The starting design was a 68-residue helical minibinder against the NADPH-dependent 7-cyano-7-deazaguanine reductase from Desulfacinum, and it lay on the target with its first and third helices.

Target sequence: MTHQIHEELSLLGKKVETPKRPEDAVLETFPNPHPDTDYVVRLTAPEFTTICPVTGQPDFAVLLVDYVPGPRLVESKAFKLFLGSFRNHGTFHEACTVTIHKRLQEVLDPKYLRVVGLWYARGGITIDVVVETGSLPPNCTPLPLGKTSYRGGRE

Starting design: GRYEEALEKYRELISDYHDRVIFYVDDLDEFRELRDERIEAANKVEGLTEEDKNHFFDRLRYREEYLQ

The two are predicted to dock like this:
């Protein structure tokens, strides 16, 4: 009895599950507490995963998001779950990076937004995709693309 | 074919890693235990090449380094 109940609870232990598709994910946001100050927020996702639409193989990337907030900030757990919703999503590297940028632009209405996909090498070629909109305020500098806190082998 | 079946099992393993490890585990000892289970599971999937597995194993190694 106890063992069987624990097994069922272990299977149900996925109650806070990553959405299965990106369109099912909710990018929850909250009000910017310092709307009169220009500052840069970086979100780093070192273990981003999608599916190659041609081969069915998993593709891996480091995603870097830098934005200067407008009215809203993205909630970090919601962002993690949104990215995790791509894990079985067939998509090309370029299209995926652009899609993520568009979704963030819609919910954040930021003064500046840069989304970078640093896609892991396949066949000896790395692909870096940069999508950038808006203008950096004069006193803002995005963090460099190198040497982040966790790079997934892209250092 | 056989390779496509291997890829399906591998994708399920990666999805399970997302669901149970990436977002929920930040303790090094717990991670190492779960990492070893996933390495073993991946190596049991017949039909995967070493190249197929190396990307995932590299990610596991880098996460371990981060947690140290």
């Amino acid at each position: 009895m106890t063992h069987q109940i624990h097994e069922e609870l272990s299977l149900l232990g996925k109650k806070v599950e990553t959405p299965k598709r990106p369109e099912d994910a909710v990018l929850e946001t909250f009000p910017n507490p310092h709307p009169d100050t220009d500052y840069v927020v970086r979100l780093t996702a070192p273990e981003f995963t999608t599916i190659c639409p041609v081969t069915g193989q998993p593709d891996f990337a480091v995603l870097l998001v830098d934005y200067v907030p407008g009215p809203r900030l993205v909630e970090s757990k919601a962002f993690k779950l949104f990215l995790g919703s791509f894990r079985n999503h067939g998509t090309f590297h370029e299209a995926c990076t652009v899609t993520i940028h568009k979704r963030l632009q819609e919910v954040l209405d930021p003064k500046y937004l840069r989304v970078v996909g640093l896609w892991y090498a396949r066949g000896g070629i790395t692909i870096d995709v940069v999508v950038e909109t808006g203008s950096l305020p004069p006193n803002c500098t995005p963090l460099p693309l190198g040497k982040t806190s966790y790079r997934g082998g892209r250092e | 074919g056989r390779y496509e079946e291997a890829l399906e099992k591998y994708r399920e393993l990666i999805s399970d890693y997302h669901d149970r490890v990436i977002f929920y585990v930040d303790d090094l000892d717990e991670f190492r235990e779960l990492r070893d289970e996933r390495i073993e599971a991946a190596n049991k999937v017949e039909g995967l090449t070493e190249e197929d597995k190396n990307h995932f194993f590299d990610r596991l190694r880098y996460r371990e380094e981060y947690l140290q």

From helix 1, Leu7, Tyr10, Arg11 and Ile14 covered the target's Gly56 to Pro58 stretch, His18 hydrogen-bonded to target Thr49, and Asp19 paired with target Arg87. From helix 3, His55 and Arg59 rested on target Phe60, while Arg63 formed a salt bridge with target Glu47.

All structures and binding effects here were computed rather than measured, and may be mistaken. Each mutant carried edits to the binder and was compared with the parent, meaning the best design up to that point.

## Mutant 1: Y24N and H55Q

Our calculations indicated that Y24N with H55Q was roughly neutral toward complex formation. Binder Asn24 lost the tyrosine's hydrogen bond to the backbone of target Val16. Binder Gln55 gave up target Tyr120 but, like histidine, touched Phe60 and bonded to the Ala121 backbone, which may have been enough. The starting design remained the parent.

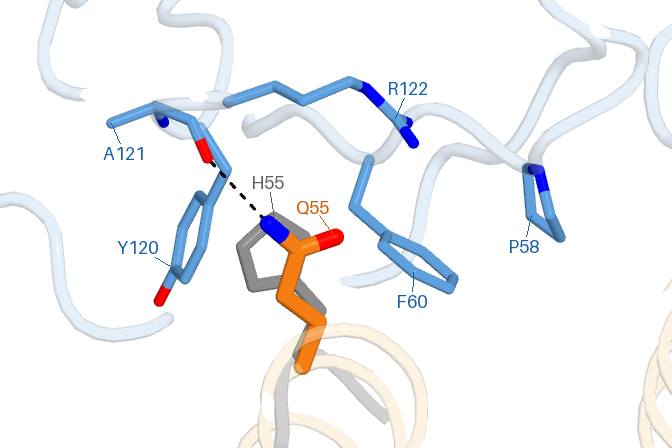
H55Q near target Phe60, Tyr120 and Ala121, with the old side chain gray, the new one orange and target residues blue. In every panel, a dashed line is a polar contact in that particular model; only those that persist from model to model count as bonds in the text.

## Mutant 2: Y24P and R59N

The modeling suggested that Y24P with R59N greatly loosened binding, and it gave no reliable pose. Binder Tyr24 had bonded to the backbone of target Val16, and Arg59 had reached target Phe60 and the Gly152 backbone. Proline could have distorted helix 1, or asparagine could have been too short. Neither was kept.

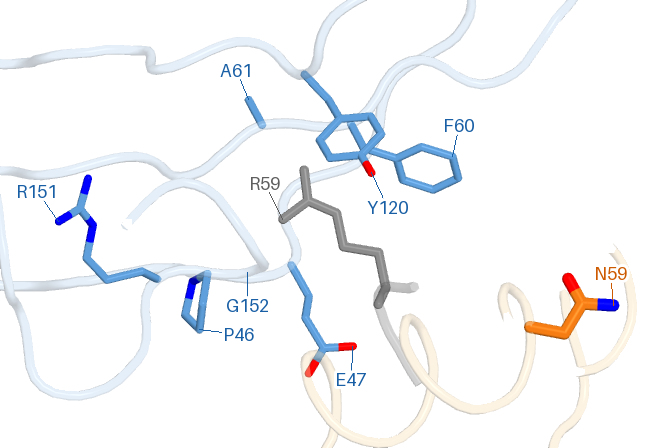
R59N laid onto the parent's pose, near target Glu47, Phe60 and Gly152.

## Mutant 3: I14Y and R63Y

Taken together, I14Y and R63Y appeared to disfavor binding in the prediction. The complex was too uncertain to read new contacts from. Tyrosine may have crowded the spot where binder Ile14 met target Pro58, and it could not supply Arg63's charge opposite target Glu47. The parent stayed.

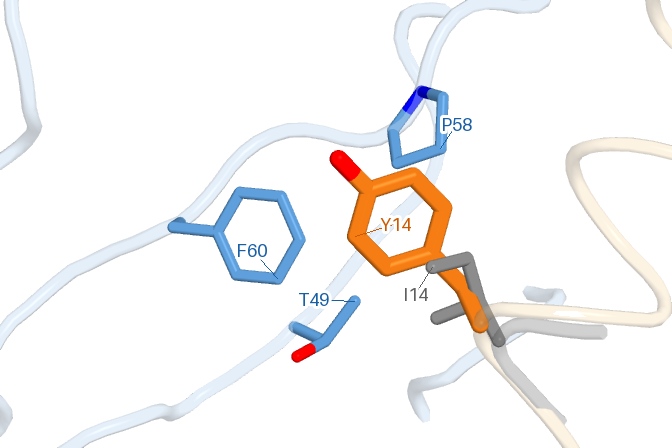
I14Y beside target Thr49, Pro58 and Phe60.

## Mutant 4: D58A and R59L

The D58A/R59L variant behaved as an improved binder in the model. Binder Leu59 gave up arginine's bond to the target Gly152 backbone and lay against Glu47 and Phe60. Binder Ala58 grazed target Tyr120, where aspartate had made no lasting contact. Elsewhere, binder Glu51 gained a salt bridge to target Arg122, while binder Tyr66 left target Tyr150.

Nonpolar side chains plausibly suited this aromatic patch better than charged ones, though the two edits could not be separated. This became the parent.

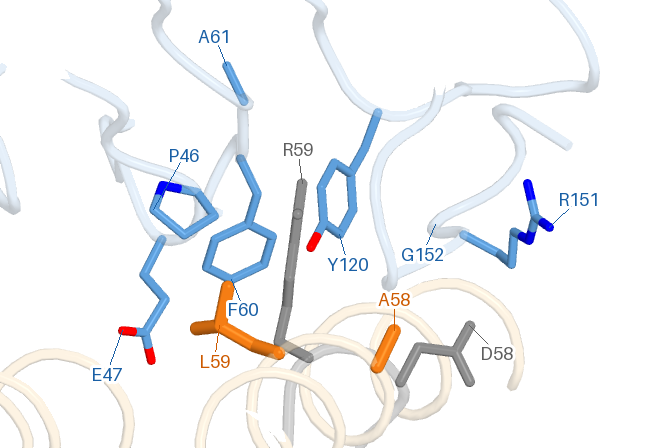
R59L and D58A near target Glu47, Phe60, Tyr120 and Gly152.

## Mutant 5: I14P and H55W

One would expect the I14P/H55W variant to bind much more weakly than the parent, and no dependable pose emerged. Binder Ile14 had covered target Pro58 and Phe60, while His55 had fitted among target Phe60, Tyr120 and Arg122. A mid-helix proline and an oversized tryptophan were both plausible causes. Both were dropped.

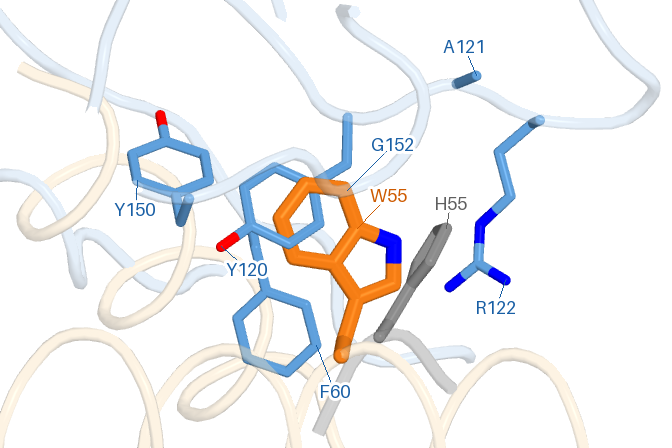
H55W laid onto the parent's pose, among target Phe60, Tyr120 and Arg122.

## Mutant 6: L7E and F23L

Our calculations indicated that L7E with F23L strongly disfavored complex formation. Binder Glu7 still touched target Gln57, but its neighbor Tyr3 lost a hydrogen bond to that residue. Binder Leu23 only brushed target Lys80, whereas phenylalanine had covered Thr18 and Lys80. A partly buried charge at position 7 may have been costly, but it was not tested alone. The parent stayed.

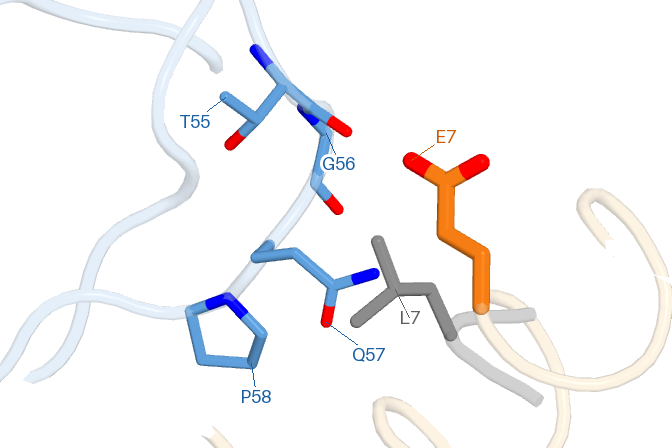
L7E beside target Gly56, Gln57 and Pro58.

## Mutant 7: D19Y and F23Y

The modeled complex suggested that D19Y with F23Y loosened binding considerably. Binder Tyr19 replaced the salt bridge to target Arg87 with a hydrogen bond and also reached Glu17 and Thr18. Binder Tyr23 added a bond to the backbone of target Lys80. Farther away, binder Glu51 and Asp52 lost their links to target Arg122 and Gln57, respectively. The new contacts apparently did not repay these losses, and neither edit was kept.

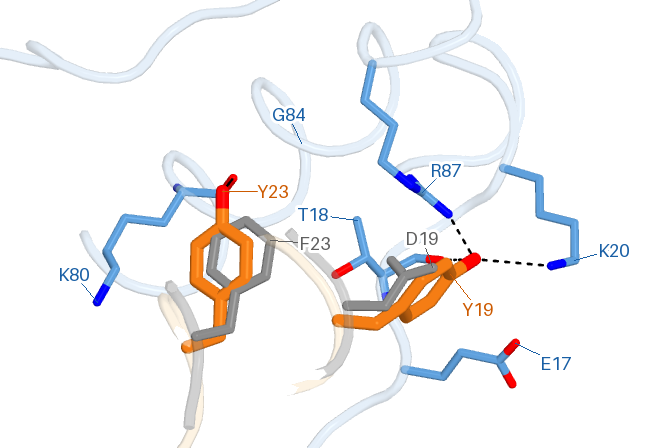
F23Y and D19Y near target Thr18, Lys80 and Arg87.

## Mutant 8: H55W and R63K

As a pair, H55W and R63K appeared to disfavor predicted binding heavily, leaving the pose unresolved. Lysine preserved the charge that binder Arg63 had offered target Glu47, though with less reach. Tryptophan at binder position 55 had now featured in two unresolved complexes, hinting at limited room beside target Phe60, without clearing the lysine. The parent stayed.

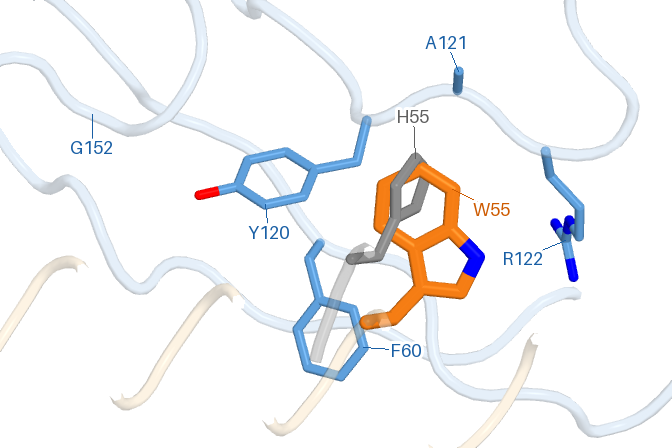
H55W among target Phe60, Tyr120, Ala121 and Arg122.

## Mutant 9: I22K and L59G

The I22K/L59G variant behaved as a badly compromised binder in the calculations, with no trustworthy placement. Binder Ile22 and Leu59 had both leaned on target Glu47, and Leu59 on Phe60 too. Lysine might have paired with the glutamate, but glycine removed a whole side chain and tends to destabilize helices. Both edits were discarded.

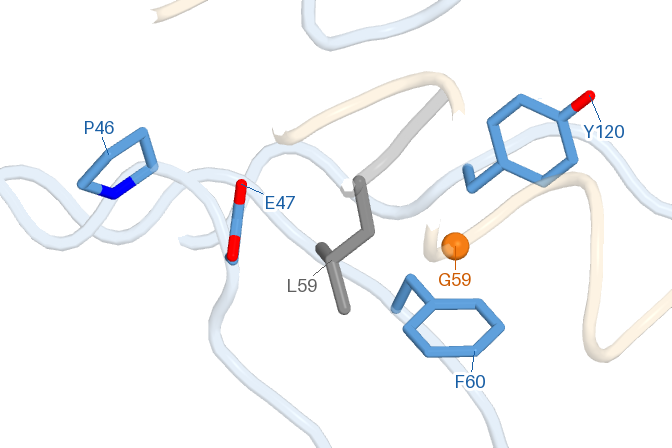
L59G near target Glu47, Phe60 and Tyr120.

## Mutant 10: Y24D and H55I

One would expect the Y24D/H55I variant to bind more weakly than the parent. Binder Asp24 lost the bond to the target Val16 backbone and only grazed Lys15. Binder Ile55 kept target Phe60 and Tyr120 but lost Arg122 and the Ala121 backbone bond, and the salt bridge from binder Glu51 also went. Since Y24N/H55Q had been tolerated, a hydrogen-bonding group at position 55 may have mattered. The parent stayed.

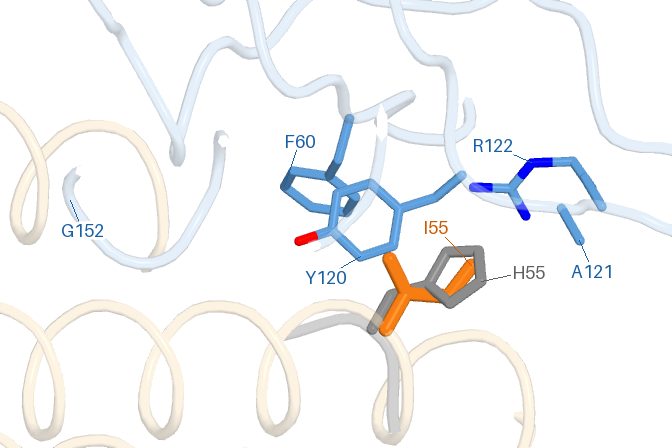
H55I beside target Phe60, Tyr120, Ala121 and Arg122.

## Mutant 11: L59I

Our calculations indicated that L59I disfavored complex formation. Binder Ile59 retained leucine's contacts with target Glu47 and Phe60 and added Tyr120, but binder Asp52 lost its hydrogen bond to target Gln57. With size and hydrophobicity unchanged, shape was the likely issue: isoleucine branches closer to the backbone and may have shifted helix 3. Leucine was retained.

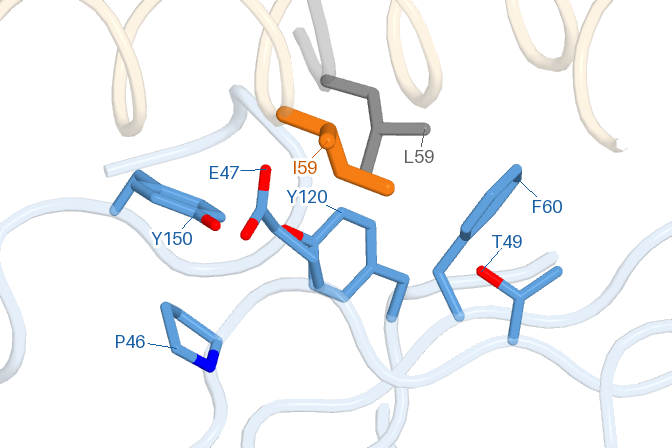
L59I near target Glu47, Phe60 and Tyr120.

## Mutant 12: R63E

The modeling suggested that R63E loosened binding drastically, to the point that no firm pose remained. Binder Arg63 had both lain against target Glu47 and formed a salt bridge with it. Glutamate presumably turned that attraction into repulsion. As a lone edit, this was direct evidence that the position mattered, and arginine stayed.

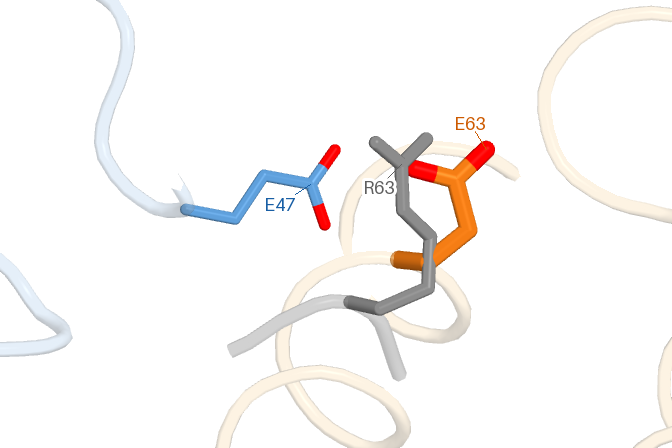
R63E opposite target Glu47.

## Mutant 13: F23N and Y24Q

Taken together, F23N and Y24Q appeared to favor binding in the model. Binder Asn23 only skimmed target Lys80, and Gln24 made no persistent contact, so the aromatics' hold on target Lys15, Val16 and Thr18 was gone. Binder Leu59 gained target Tyr120, while binder Tyr62 left target Tyr150.

The contacts did not really explain the gain, though they suggested that this edge of the interface was dispensable. This mutant became the parent.

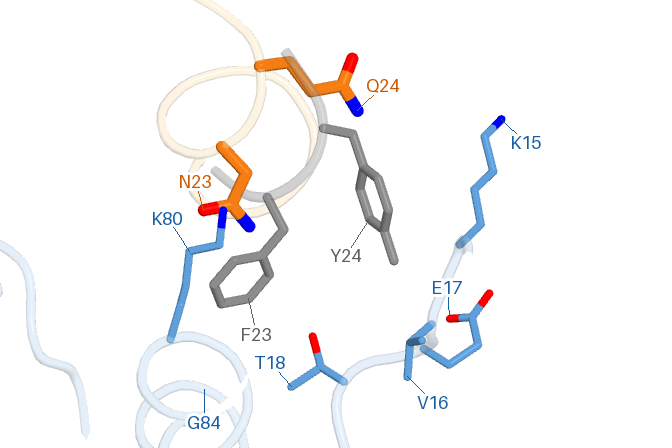
F23N and Y24Q near target Lys15, Val16, Thr18 and Lys80.

## Mutant 14: H18Y and F31Y

The H18Y/F31Y variant behaved as a much poorer binder in the prediction. Binder Tyr18 reproduced histidine's hydrogen bonds to target Thr49 and the Glu47 backbone and still touched Arg87. Binder position 31, in helix 2, stayed clear of the target with either residue. The contacts offered no explanation for the drop, and the parent stayed.

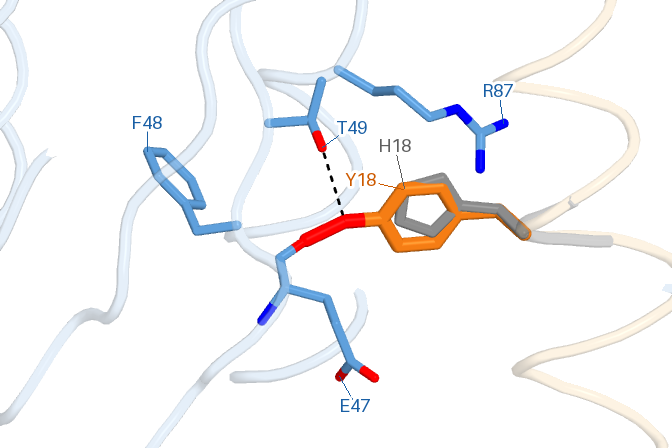
H18Y near target Glu47, Thr49 and Arg87, with the parent laid onto the mutant's pose.

## Mutant 15: D52Y and H55F

One would expect the D52Y/H55F variant to bind far more weakly, and its position on the target was uncertain. Binder Asp52 had bonded to target Gln57 and paired with Arg122, to which binder His55 also hydrogen-bonded. The new rings probably dismantled that polar network while adding bulk. Neither was carried forward.

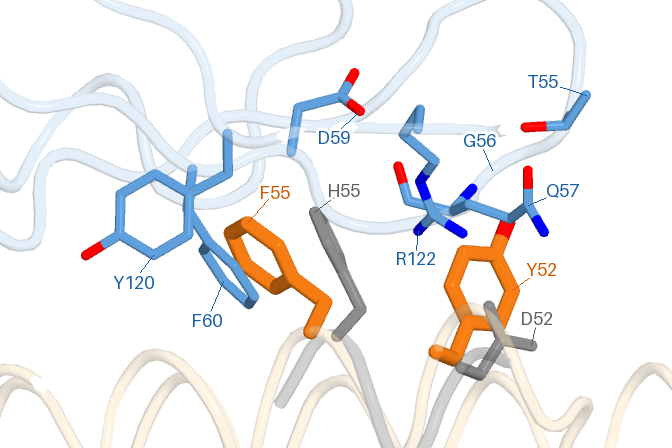
H55F and D52Y laid onto the parent's pose, near target Gln57, Phe60 and Arg122.

## Mutant 16: L7F and S15D

Our calculations indicated that L7F with S15D sharply disfavored complex formation. Binder Phe7 rested on target Gln57, as leucine had. Binder Asp15 gained a salt bridge to target Arg87 and a hydrogen bond to Asn88, both of which serine had scarcely reached. These attractive-looking contacts left the result unexplained, and the parent stayed.

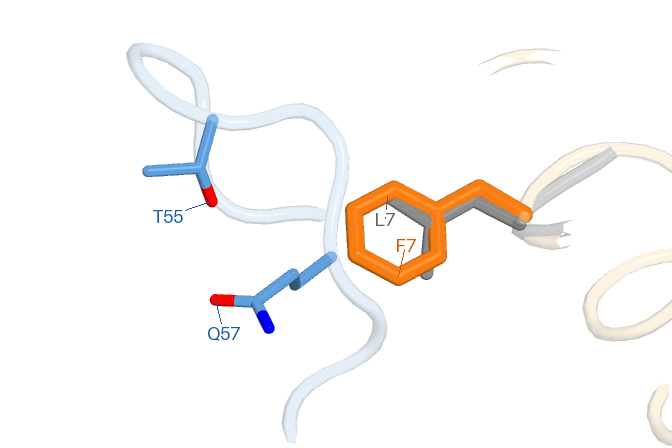
L7F beside target Thr55 and Gln57, with the parent laid onto the mutant's pose.

## Mutant 17: D19E and R63L

The modeling suggested that D19E with R63L loosened binding severely, with no convincing pose. Binder Asp19 and Arg63 had formed salt bridges to target Arg87 and Glu47, respectively. Glutamate kept the charge at greater length, while leucine removed it. Losing the arginine could have sufficed, so the effect of D19E remained unclear. Both were dropped.

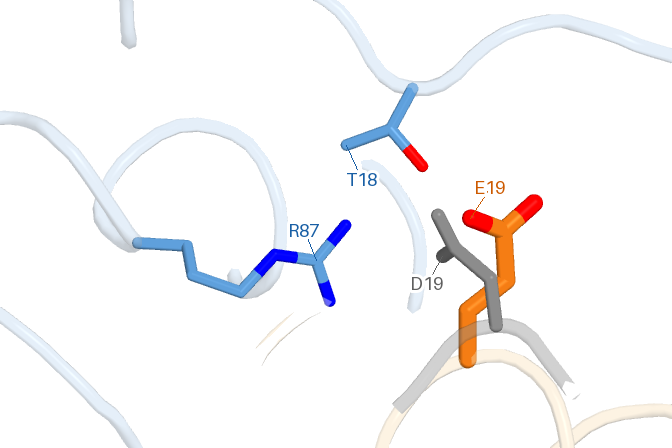
D19E laid onto the parent's pose, near target Thr18 and Arg87.

## Mutant 18: Y62V

Taken on its own, Y62V appeared to favor predicted binding. In the parent, binder Tyr62 had only glanced off target Tyr120, whereas valine nestled against Pro46, Glu47 and Tyr120. The smaller nonpolar side chain probably fitted a space that the ring could not use. This edit was kept.

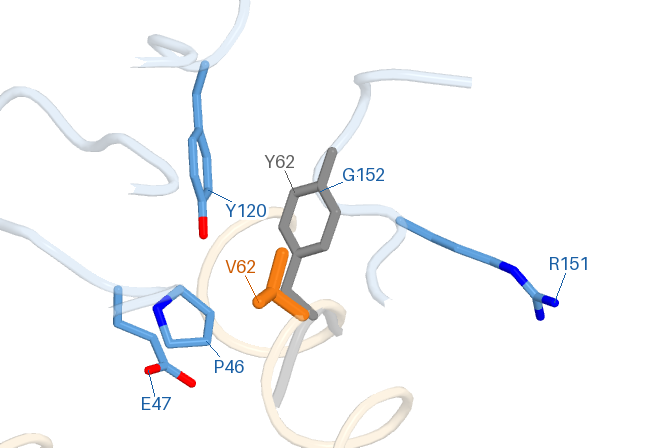
Y62V near target Pro46, Glu47 and Tyr120.

## The final design

The best design carried F23N, Y24Q, D58A, R59L and Y62V. It was predicted to bind far better than the starting design, with a confidently modeled interface.

Final sequence: GRYEEALEKYRELISDYHDRVINQVDDLDEFRELRDERIEAANKVEGLTEEDKNHFFALLRVREEYLQ

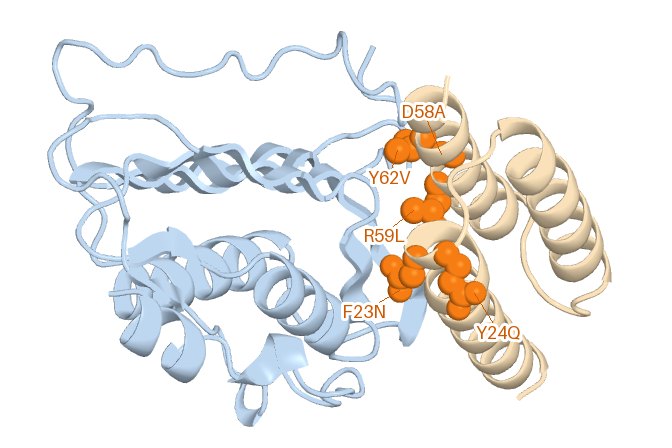
The final complex, with the target pale blue, the binder pale orange and side chains that differ from the start as orange spheres.

## What this target wants

The predictions favored compact nonpolar side chains on binder helix 3, facing target Pro46, Glu47, Phe60 and Tyr120. Ala58, Leu59 and Val62 filled that role, and single edits supported leucine over isoleucine at 59 and valine over tyrosine at 62.

Around that patch, they favored matched polar partners. Binder Arg63 opposite target Glu47 had the clearest support. Paired edits also argued for keeping binder Asp19 at target Arg87, Asp52 at target Gln57 and Arg122, and a modest hydrogen-bonding residue at 55, histidine or perhaps glutamine.

Along helix 1, binder Tyr3, Leu7, Tyr10, Arg11 and Ile14 covered target Gly56 to Pro58 and Phe60, while His18 and Ile22 met target Glu47, although none was tested alone. Binder positions 23 and 24 did well as polar residues with little contact.

The models argued against a negative charge at binder position 63 and, less directly, against proline or glycine in the contacting helices and larger aromatics at 7, 14, 18, 19, 52 or 55. Extra contacts alone were a poor guide to predicted binding.